Scientist: The target is an S26 family signal peptidase from Actinomycetes, and the binder is a nanobody.
Target sequence: MIRIAVVDGSSMAPTLRDGDRVLVRRTRRVRRGDITLIAMPAGWILKRVTGLPGDAGVPPGTYHVLGDNADASIDSREFGCVPAAWVYGVVVRLMASSSKPVSG
Starting nanobody, numbered sequentially along the chain shown: QVQLVESGGGLVQAGGSLRLSCAASGSISDDSARGWYRQAPGKQRELVAAIASDGTAMYADSVKGRFTISRDNAKNTVYLQMNSLKPGDTAVYYCNLLDIDDDDDGVYWGQGTQVTVSS

A model of the two together, with the target as the first chain:
Amino acid sequence: MIRIAVVDGSSMAPTLRDGDRVLVRRTRRVRRGDITLIAMPAGWILKRVTGLPGDAGVPPGTYHVLGDNADASIDSREFGCVPAAWVYGVVVRLMASSSKPVSG
Amino acid sequence: QVQLVESGGGLVQAGGSLRLSCAASGSISDDSARGWYRQAPGKQRELVAAIASDGTAMYADSVKGRFTISRDNAKNTVYLQMNSLKPGDTAVYYCNLLDIDDDDDGVYWGQGTQVTVSS
Repeated sequence: MIRIAVVDGSSMAPTLRDGDRVLVRRTRRVRRGDITLIAMPAGWILKRVTGLPGDAGVPPGTYHVLGDNADASIDSREFGCVPAAWVYGVVVRLMASSSKPVSG
Repeated sequence: QVQLVESGGGLVQAGGSLRLSCAASGSISDDSARGWYRQAPGKQRELVAAIASDGTAMYADSVKGRFTISRDNAKNTVYLQMNSLKPGDTAVYYCNLLDIDDDDDGVYWGQGTQVTVSS
């Protein structure tokens, strides 16, 4: 199952920028370094998995996640590891970014 | 369509306890994420606690060891047990959920319940 997500904000900059569209594959198979779409109770977020179950400081059934732009990211540094059940899937492709054409 | 109803708020002296409840009605997927957020006057809404469908919980650092989130799946209800309350816990508490299988963003909020902790 594939879903398109639109990046909102700068927490994953410069890897993903505000307005970028990404393809997300729904999966429970998550590897270190994957960018994941996560269903927090207050809304969807995109973060990179930096810790897996079994790593020091990562409880079973959870992931440690960070935004690529530390200055603009609220992530596991603030809310801790996220339950694996909330990870919808992984980003598999950056589609087109929403840049204005220079001429028509 | 999902409706969320909070209850259990009120006025309590510092050191006291309250138990908040959030009953959900309507059709909810098994994978729904459930949570409690709070907002004090002049501040932004912040996460307090959240719980996954399998019972895995997360907490804000400011409430760890004092608050416990739990869920009763048979009643579609989540609870927040709040112990050792401090005046800094004063806020409107909102329950919410995200239904991961919803076609839209899937986020639903309750109306909020006031918690006031007097010194």
The structures and the binding results we discuss are all computed; none has been measured. The first variant pairs R34M in CDR1 with M58L in CDR2. How does it compare with the starting design?

Colleague: It is expected to reduce affinity, so the starting design remains the current lead. There, Met58 rests against the target's Phe79 and Trp86, while Arg34 makes only slight contact with the target's Pro41. With both changes, the model settles on no reliable placement, so there are no new contacts to read. Leucine and methionine are both greasy, so simple chemistry doesn't explain the drop, and the pair can't be separated.

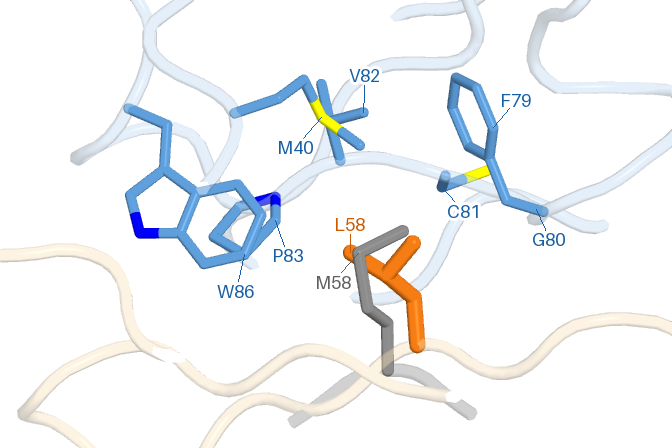
Close-up of M58L, with the old side chain in gray, the new one in orange and target residues, including Phe79 and Trp86, in blue. Only one of the repeated predictions is pictured each time, with dashes for its possible hydrogen bonds; the description keeps to bonds found in a majority of the models.

Scientist: Next, R34W in CDR1 comes with L98D in CDR3. What happens to the current lead?

Colleague: Computed binding goes down, and neither change is kept. Leu98 sits among the target's Ala39, Met40, Pro41, Gly43 and Trp44. In the variant the nanobody docks differently: Asp98 forms a salt bridge with the target's Arg93 and touches Leu23, while Trp34 finds no steady partner. My inference is that one new charge pair doesn't make up for losing a greasy side chain from a largely greasy patch.

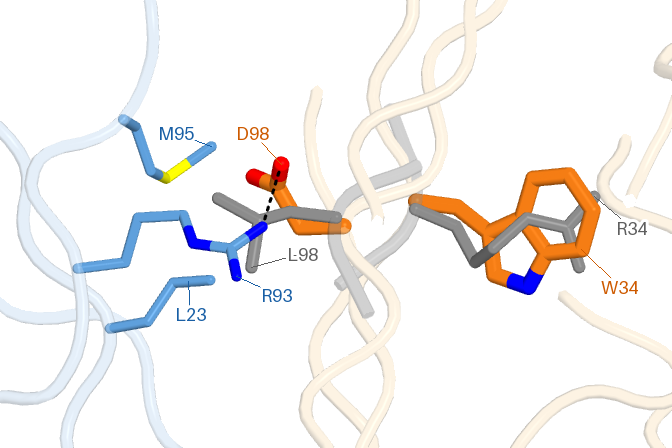
Close-up of L98D and R34W, with the old binder laid onto the new pose and the target's Leu23, Arg93 and Met95 drawn.

Scientist: What about R34Y in CDR1 with I51T in CDR2?

Colleague: A large predicted loss of affinity, so the lead stands. Before the changes, both residues are marginal: Arg34 grazes the target's Pro41, and Ile51 grazes Trp86. Afterwards the model gives no dependable placement for the nanobody. Threonine is smaller and more polar than isoleucine, which may suit the neighborhood of Trp86 less well, but Tyr34 could equally be responsible.

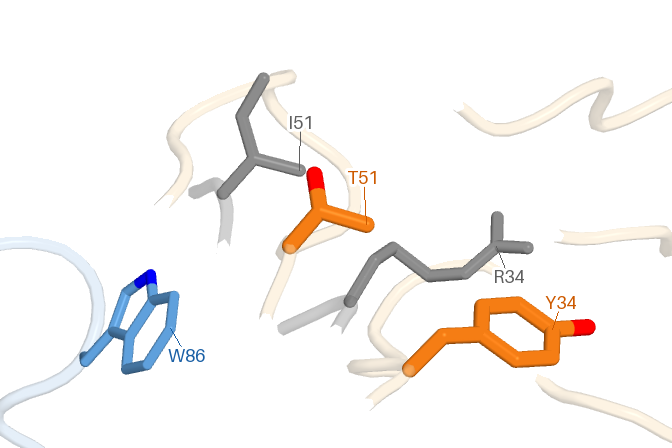
Close-up of R34Y and I51T, with the target's Trp86 drawn.

Scientist: Now three changes at once: A33I in CDR1, with A57T and M58L in CDR2.

Colleague: This variant is expected to enhance affinity by a large margin, and all three changes carry forward. Ala33 touches the target's Pro41 and Trp86; Ile33 keeps both and adds Ala39. Leu58 keeps Phe79 and Trp86 and adds Met40 and Val82. Thr57 gains only light contact with Pro83 and Trp86, where Ala57 had nothing steady.

There are shifts nearby too. Tyr37 now reaches Pro41, Leu47 reaches Phe79, and Thr56 hydrogen-bonds to Trp86, while Ala52 loses Pro83 and the backbone of Asp105 loses its hydrogen bond to Trp44. More greasy contact is a plausible reason for the gain, though no single change can claim it. M58L also appears in the first variant, which is predicted to be weaker, so its company matters.

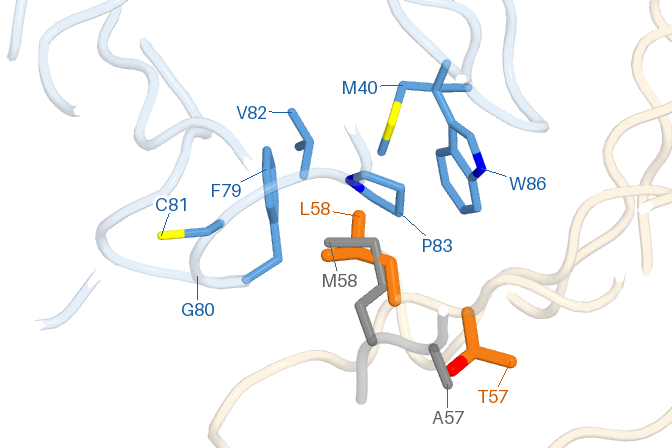
Close-up of M58L and A57T, with target residues including Met40, Phe79, Val82 and Trp86 drawn.

Scientist: On that new lead, what do A52I and L58F do? Both are in CDR2.

Colleague: Computed binding goes down sharply, and the lead is unchanged. Ala52 lies against the target's Trp86, and Leu58 is surrounded by Met40, Phe79, Val82 and Trp86. With the larger isoleucine and phenylalanine, no trustworthy pose emerges. Crowding is a reasonable guess, since both side chains grow, but the model can't say which one matters more.

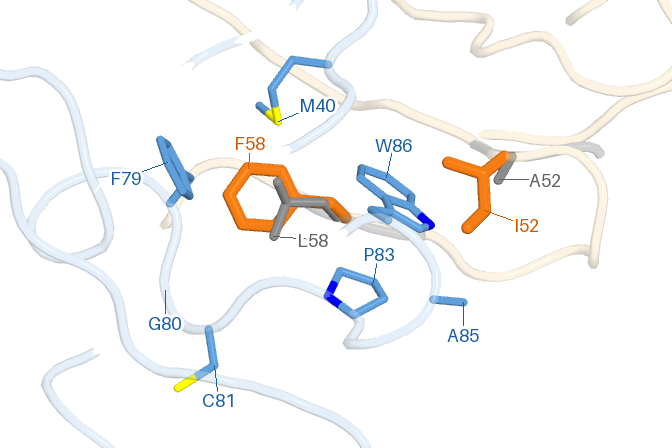
Close-up of L58F and A52I, with the variant laid onto the earlier design's pose and target residues including Phe79 and Trp86 drawn.

Scientist: L58F again, this time with Y59W beside it?

Colleague: Again a large expected reduction in affinity, and neither change is adopted. Tyr59 has only a light touch on the target's Phe79, whereas Leu58 has its four greasy neighbors. The placement is once more unreliable. Phenylalanine at 58 is now common to two variants with steep predicted losses, which fits the idea that an aromatic ring is too big there. It has a partner change both times, so that stays an inference.

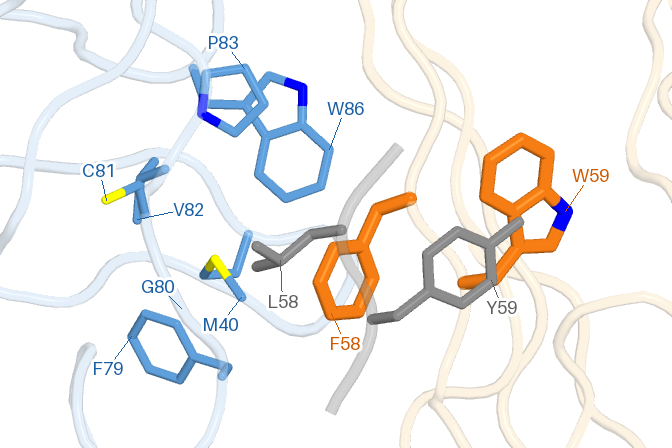
Close-up of L58F and Y59W, with target residues including Met40, Phe79, Val82 and Trp86 drawn.

Scientist: Then L58Y in CDR2 with L98N in CDR3?

Colleague: Predicted affinity falls a long way, so the lead holds. The side chain of Tyr58 hydrogen-bonds to the backbone of the target's Phe79 and still touches Trp86, but the contacts with Met40 and Val82 are gone. Asn98 hydrogen-bonds through its side chain to the backbone of Met40 and Gly43, yet keeps only Pro41 from Leu98's wider set of neighbors.

Elsewhere, Asp31 gains a salt bridge with the target's Arg26, and Leu47 trades Phe79 for Pro41. Ala52 and Thr56 both lose Trp86. The likely lesson is that new polar bonds don't repay the lost greasy contact.

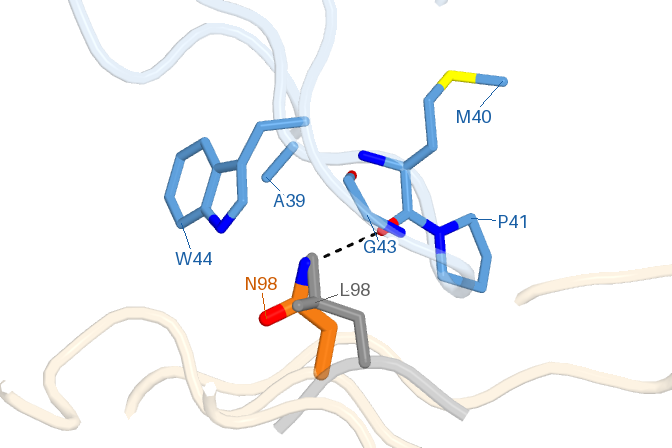
Close-up of L98N, with the target's Ala39, Met40, Pro41, Gly43 and Trp44 drawn.

Scientist: How about R34M in CDR1 with D104E in CDR3?

Colleague: Computed binding is essentially unchanged, and the lead stays as it is. Met34 grazes the target's Pro41 just as Arg34 does, and residue 104 has no steady target contact as either acid. Leu47 gains Met40, while the side chain of Tyr37 loses its hydrogen bond to the backbone of Ala42. Changes at such lightly engaged positions would plausibly matter little.

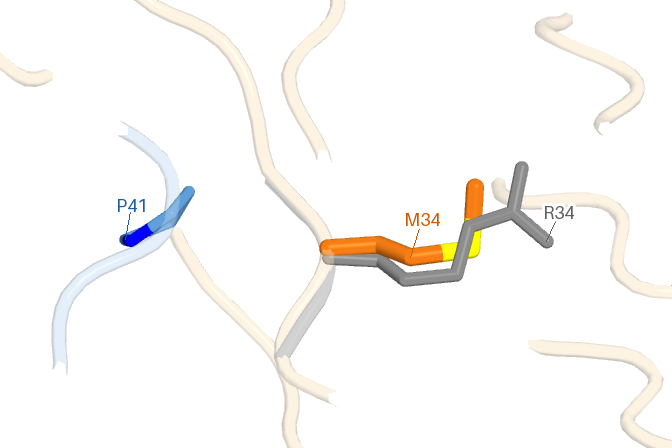
Close-up of R34M, with the target's Pro41 drawn.

Scientist: L97M and V107N, both in CDR3?

Colleague: This one is expected to reduce affinity greatly, so it isn't carried forward. Leu97 makes slight contact with the target's Pro41, and Val107 rests against Ala42. After the changes the model offers no pose worth interpreting. Replacing greasy valine with polar asparagine next to an alanine is the more obvious mismatch, but L97M isn't cleared.

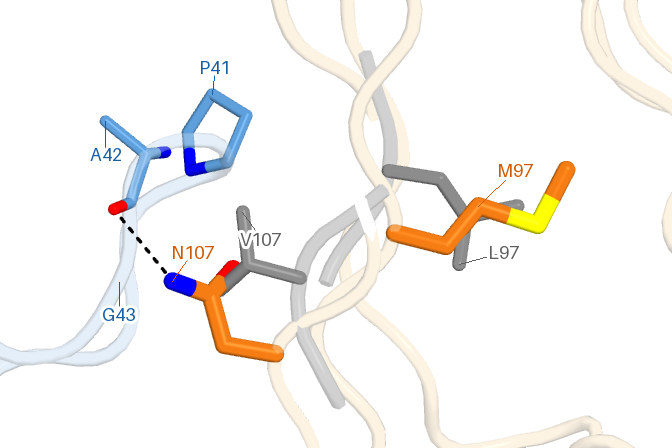
Close-up of V107N and L97M, with the target's Pro41, Ala42 and Gly43 drawn.

Scientist: And D31N in CDR1 with T56S in CDR2?

Colleague: Computed binding goes up, and both changes join the lead. The contacts hardly show why. Residue 31 has no steady partner on the target either before or after. Ser56 keeps what Thr56 has: contact with the target's Pro83 and a hydrogen bond to Trp86. The gain belongs to the pair, without a visible cause.

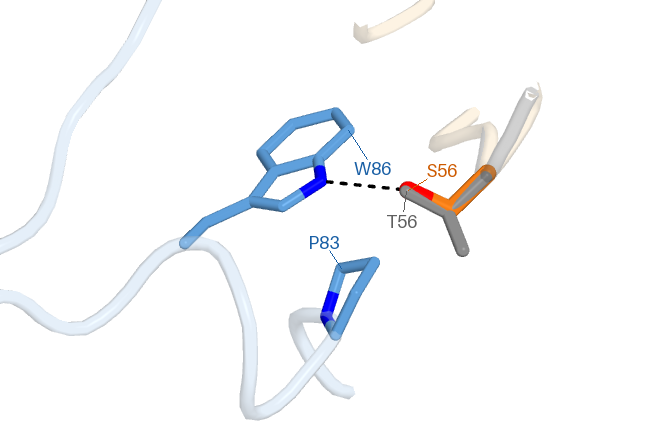
Close-up of T56S, with the target's Pro83 and Trp86 drawn.

Scientist: S56T with L58M would put the starting residues back at both CDR2 positions. What does the model say?

Colleague: It predicts a large loss of affinity, so Ser56 and Leu58 stay. Met58 actually keeps all of Leu58's neighbors and adds the target's Pro83. Thr56 still touches Pro83 and Trp86 but no longer hydrogen-bonds to Trp86. Farther along, Asp61 in the framework loses its contact with Glu78, including a hydrogen bond between the two backbones. Those lost bonds may contribute, but the contacts don't fully account for so large a drop.

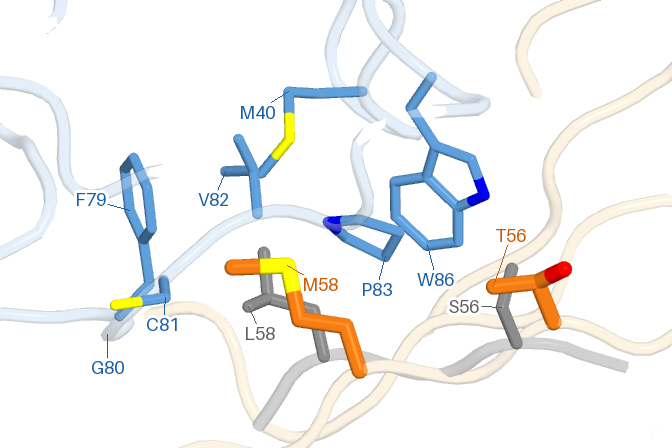
Close-up of L58M and S56T, with target residues including Met40, Phe79, Pro83 and Trp86 drawn.

Scientist: What if position 58 carries a charge: L58K, along with D104G in CDR3?

Colleague: Affinity is expected to drop steeply, and the lead is unchanged. The side chain of Lys58 hydrogen-bonds to the backbone of the target's Phe79 and Cys81 and still touches Phe79 and Trp86, but Met40 and Val82 are lost. Leu47 also lets go of Phe79, and Asp61 of Glu78.

CDR3 gains some contacts: Asn96 bonds through its side chain to the backbone of Pro41, the backbone of Ile100 bonds to Arg3, Ile100 touches Tyr88, and Gly104 grazes Arg3. A positive charge in a greasy pocket is the likeliest problem, though D104G is present too.

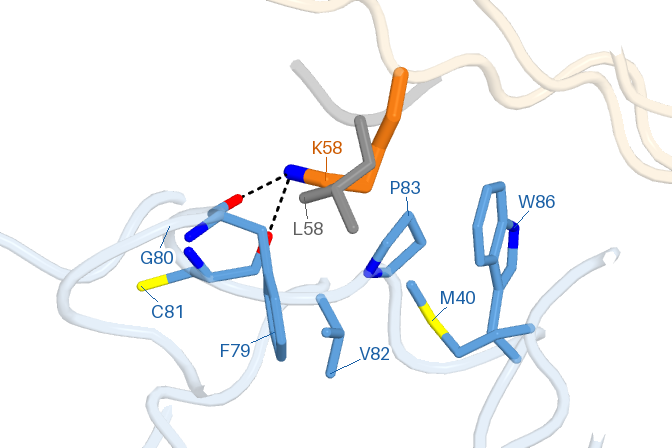
Close-up of L58K, with target residues including Met40, Phe79, Cys81 and Trp86 drawn.

Scientist: D54P and S56N, both in CDR2?

Colleague: Predicted affinity goes down, so neither is kept. Asp54 has a slight contact with the target's Ala85, and Pro54 has none that lasts. Asn56 preserves the contact with Pro83 and the hydrogen bond to Trp86. Tyr37 loses its side-chain bond to the backbone of Ala42, but the R34M and D104E variant loses that too with no predicted cost. So the contacts leave this result mostly unexplained.

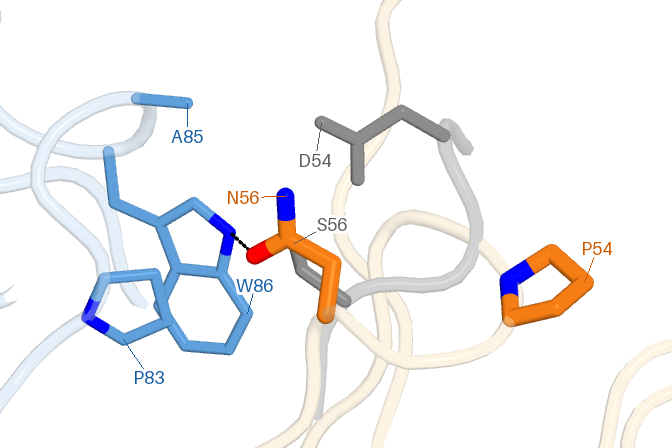
Close-up of S56N and D54P, with the target's Pro83, Ala85 and Trp86 drawn.

Scientist: Then L97I with L98W in CDR3?

Colleague: Computed binding falls heavily, and the lead remains. Leu98 now lies against the target's Ala39, Met40, Pro41 and Trp44, with Leu97 only brushing Pro41. The variant has no reliable placement. Tryptophan is much bulkier than leucine, so a poor fit at 98 is a fair inference, though L97I comes along with it.

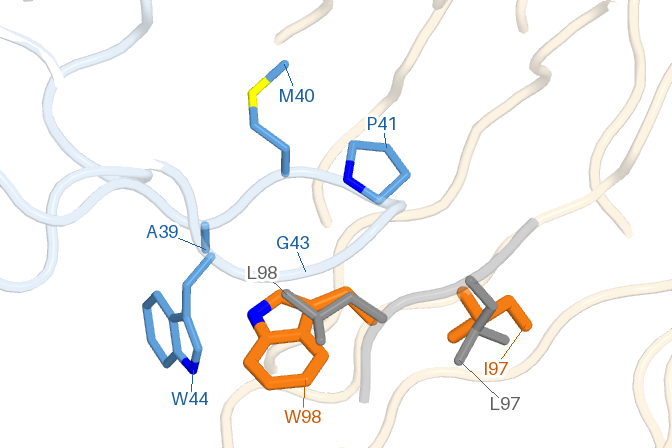
Close-up of L98W and L97I, with the target's Ala39, Met40, Pro41, Gly43 and Trp44 drawn.

Scientist: A50W and L58V, both in CDR2: one side chain grows and the other shrinks. What follows?

Colleague: A severe predicted loss of affinity, so Ala50 and Leu58 remain. Ala50 touches the target's Pro41 and Trp86, and Leu58 has its usual four neighbors. No dependable pose comes out of the variant. Tryptophan may be far too large for alanine's place, and valine is shorter than leucine, but the two effects can't be told apart.

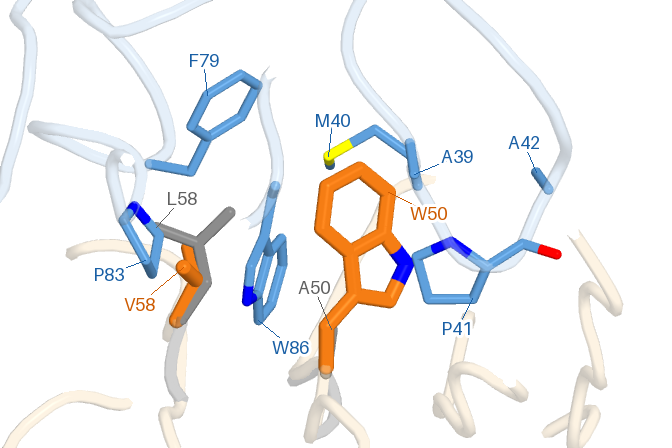
Close-up of L58V and A50W, with the variant laid onto the earlier design's pose and target residues including Pro41, Phe79 and Trp86 drawn.

Scientist: What about T57V in CDR2 with D105F in CDR3?

Colleague: It is expected to reduce affinity, and the lead is kept. Val57 grazes the target's Pro83 and Trp86 exactly as Thr57 does. Phe105 makes fuller contact with Trp44 than Asp105, so more contact doesn't mean stronger predicted binding here. The change also removes a negative charge near the target's Arg3, which may count against it. Tyr37's side-chain bond to the backbone of Ala42 disappears as well.

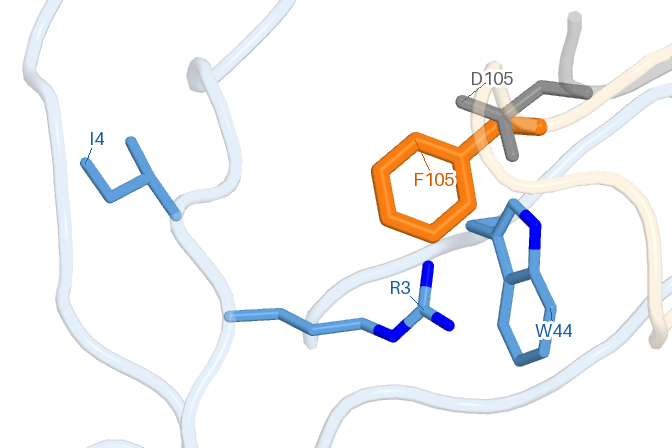
Close-up of D105F, with the target's Arg3, Ile4 and Trp44 drawn.

Scientist: Three changes next: L58Y in CDR2, with L97I and D105Q in CDR3.

Colleague: Computed binding drops by a wide margin, and none of the three is taken up. Tyr58 again bonds through its side chain to the backbone of the target's Phe79 and touches Phe79 and Trp86, but misses Met40 and Val82. Ile97 and Gln105 keep the light contacts of the residues they replace, with Pro41 and Trp44 respectively.

Leu47 swaps Phe79 for Pro41, Ser56 loses Pro83, and Asp61 loses its backbone bond with Glu78. Tyrosine's larger, more polar side chain is a likely contributor, as in the earlier L58Y variant, but not a proven sole cause.

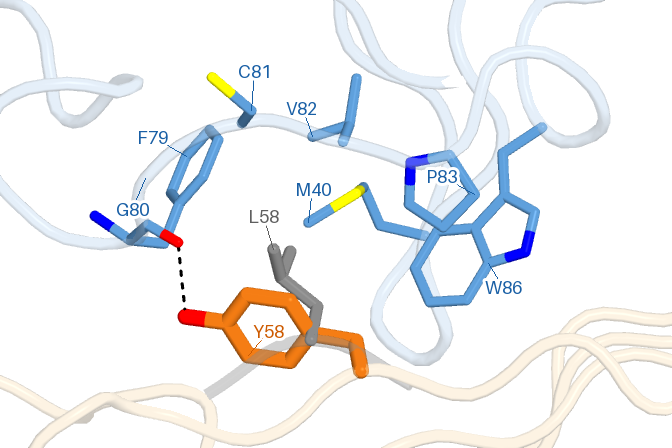
Close-up of L58Y, with target residues including Met40, Phe79, Val82 and Trp86 drawn.

Scientist: S32N in CDR1 with D99N in CDR3?

Colleague: This variant is expected to enhance affinity, and both changes are carried forward. Neither position has a steady target contact before or after. What shifts is nearby: the side chain of Asn96 gains a hydrogen bond to the backbone of the target's Pro41, while Ile100 loses Ala39. That new bond may help, but the contacts don't show how the changes would bring it about.

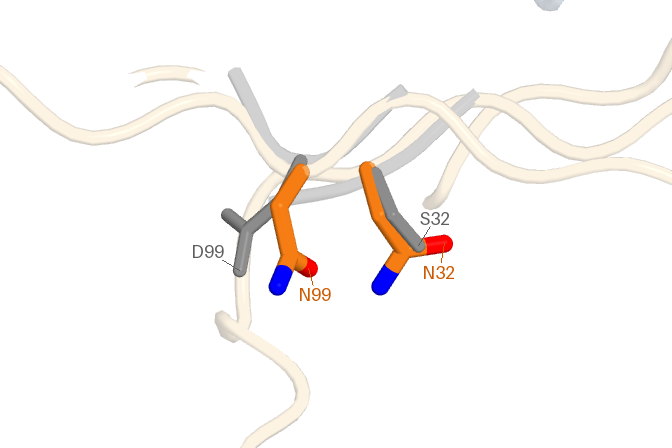
Close-up of S32N and D99N, with no target residue close enough to be drawn.

Scientist: And S56N in CDR2 with N96F in CDR3?

Colleague: A large predicted fall in affinity, so Ser56 and Asn96 stay. Asn96 touches the target's Pro41 and hydrogen-bonds to its backbone; Ser56 touches Pro83 and bonds to Trp86. The variant yields no pose to rely on. Phenylalanine can't make asparagine's side-chain hydrogen bond, which is a plausible reason, although S56N is also present.

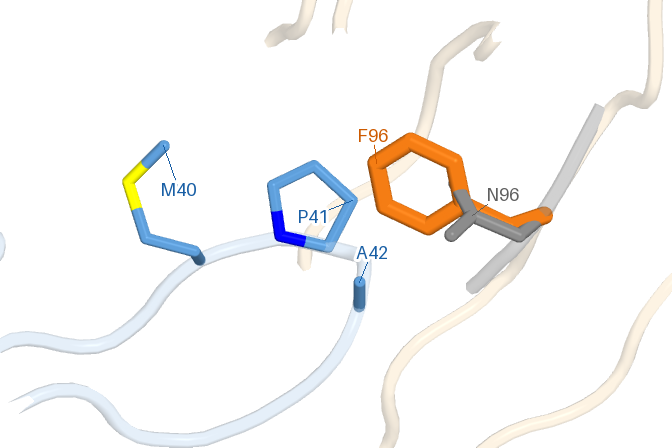
Close-up of N96F, with the variant laid onto the earlier design's pose and the target's Met40, Pro41 and Ala42 drawn.

Scientist: Which design is the overall best, then?

Colleague: The lead from S32N and D99N. Relative to the starting design it carries D31N, S32N, A33I, T56S, A57T, M58L and D99N, and its predicted affinity is far higher.
Final sequence: QVQLVESGGGLVQAGGSLRLSCAASGSISDNNIRGWYRQAPGKQRELVAAIASDGSTLYADSVKGRFTISRDNAKNTVYLQMNSLKPGDTAVYYCNLLNIDDDDDGVYWGQGTQVTVSS

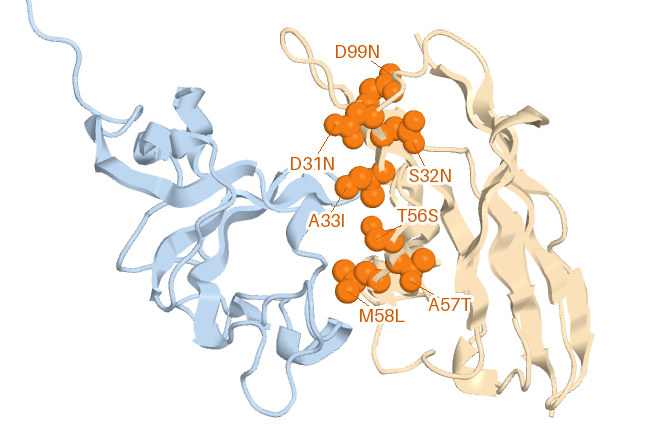
The whole final complex, with the target in pale blue, the binder in pale orange and the side chains that differ from the start as orange spheres.

Scientist: What does this target want from a binder?

Colleague: The predictions favor a greasy, closely fitted center with a few polar bonds around it. At 58, leucine sits among the target's Met40, Phe79, Val82 and Trp86. Variants with methionine, phenylalanine, tyrosine, lysine or valine there all lose much predicted affinity, though always alongside another change. At 98, leucine covers Ala39, Met40, Pro41 and Trp44, and variants with aspartate, asparagine or tryptophan do worse, with the same caveat.

Scientist: And around those two?

Colleague: Ile33 adds greasy contact with Ala39, Pro41 and Trp86. Small alanines at 50 and 52 fit against Trp86, and the variants that enlarge them fare badly. Val107 lies on Ala42, where a greasy side chain looks preferable to asparagine.

For polar contacts, keep Asn96 for the backbone of Pro41 and Ser56 for Trp86. Keep Asp105 too: in the final model it forms a salt bridge with Arg3 and a hydrogen bond to Trp44, and the variants with phenylalanine or glutamine are predicted to be weaker. Tyr37, Leu47 and Asp61 also contribute contacts, but no variant changes them.

Scientist: What should be avoided?

Colleague: Charge or extra polarity at 58 and 98, and bulk at 50, 52, 58 and 98. Don't count contacts alone, either: Met58 and Phe105 gain some in variants predicted to be weaker. The asparagines at 31, 32 and 99 come with predicted gains but touch nothing steadily, so they are worth keeping here without being read as a rule. Since nearly every change arrives with company, single changes at 58, 96, 98 and 105 would be the most informative next comparison.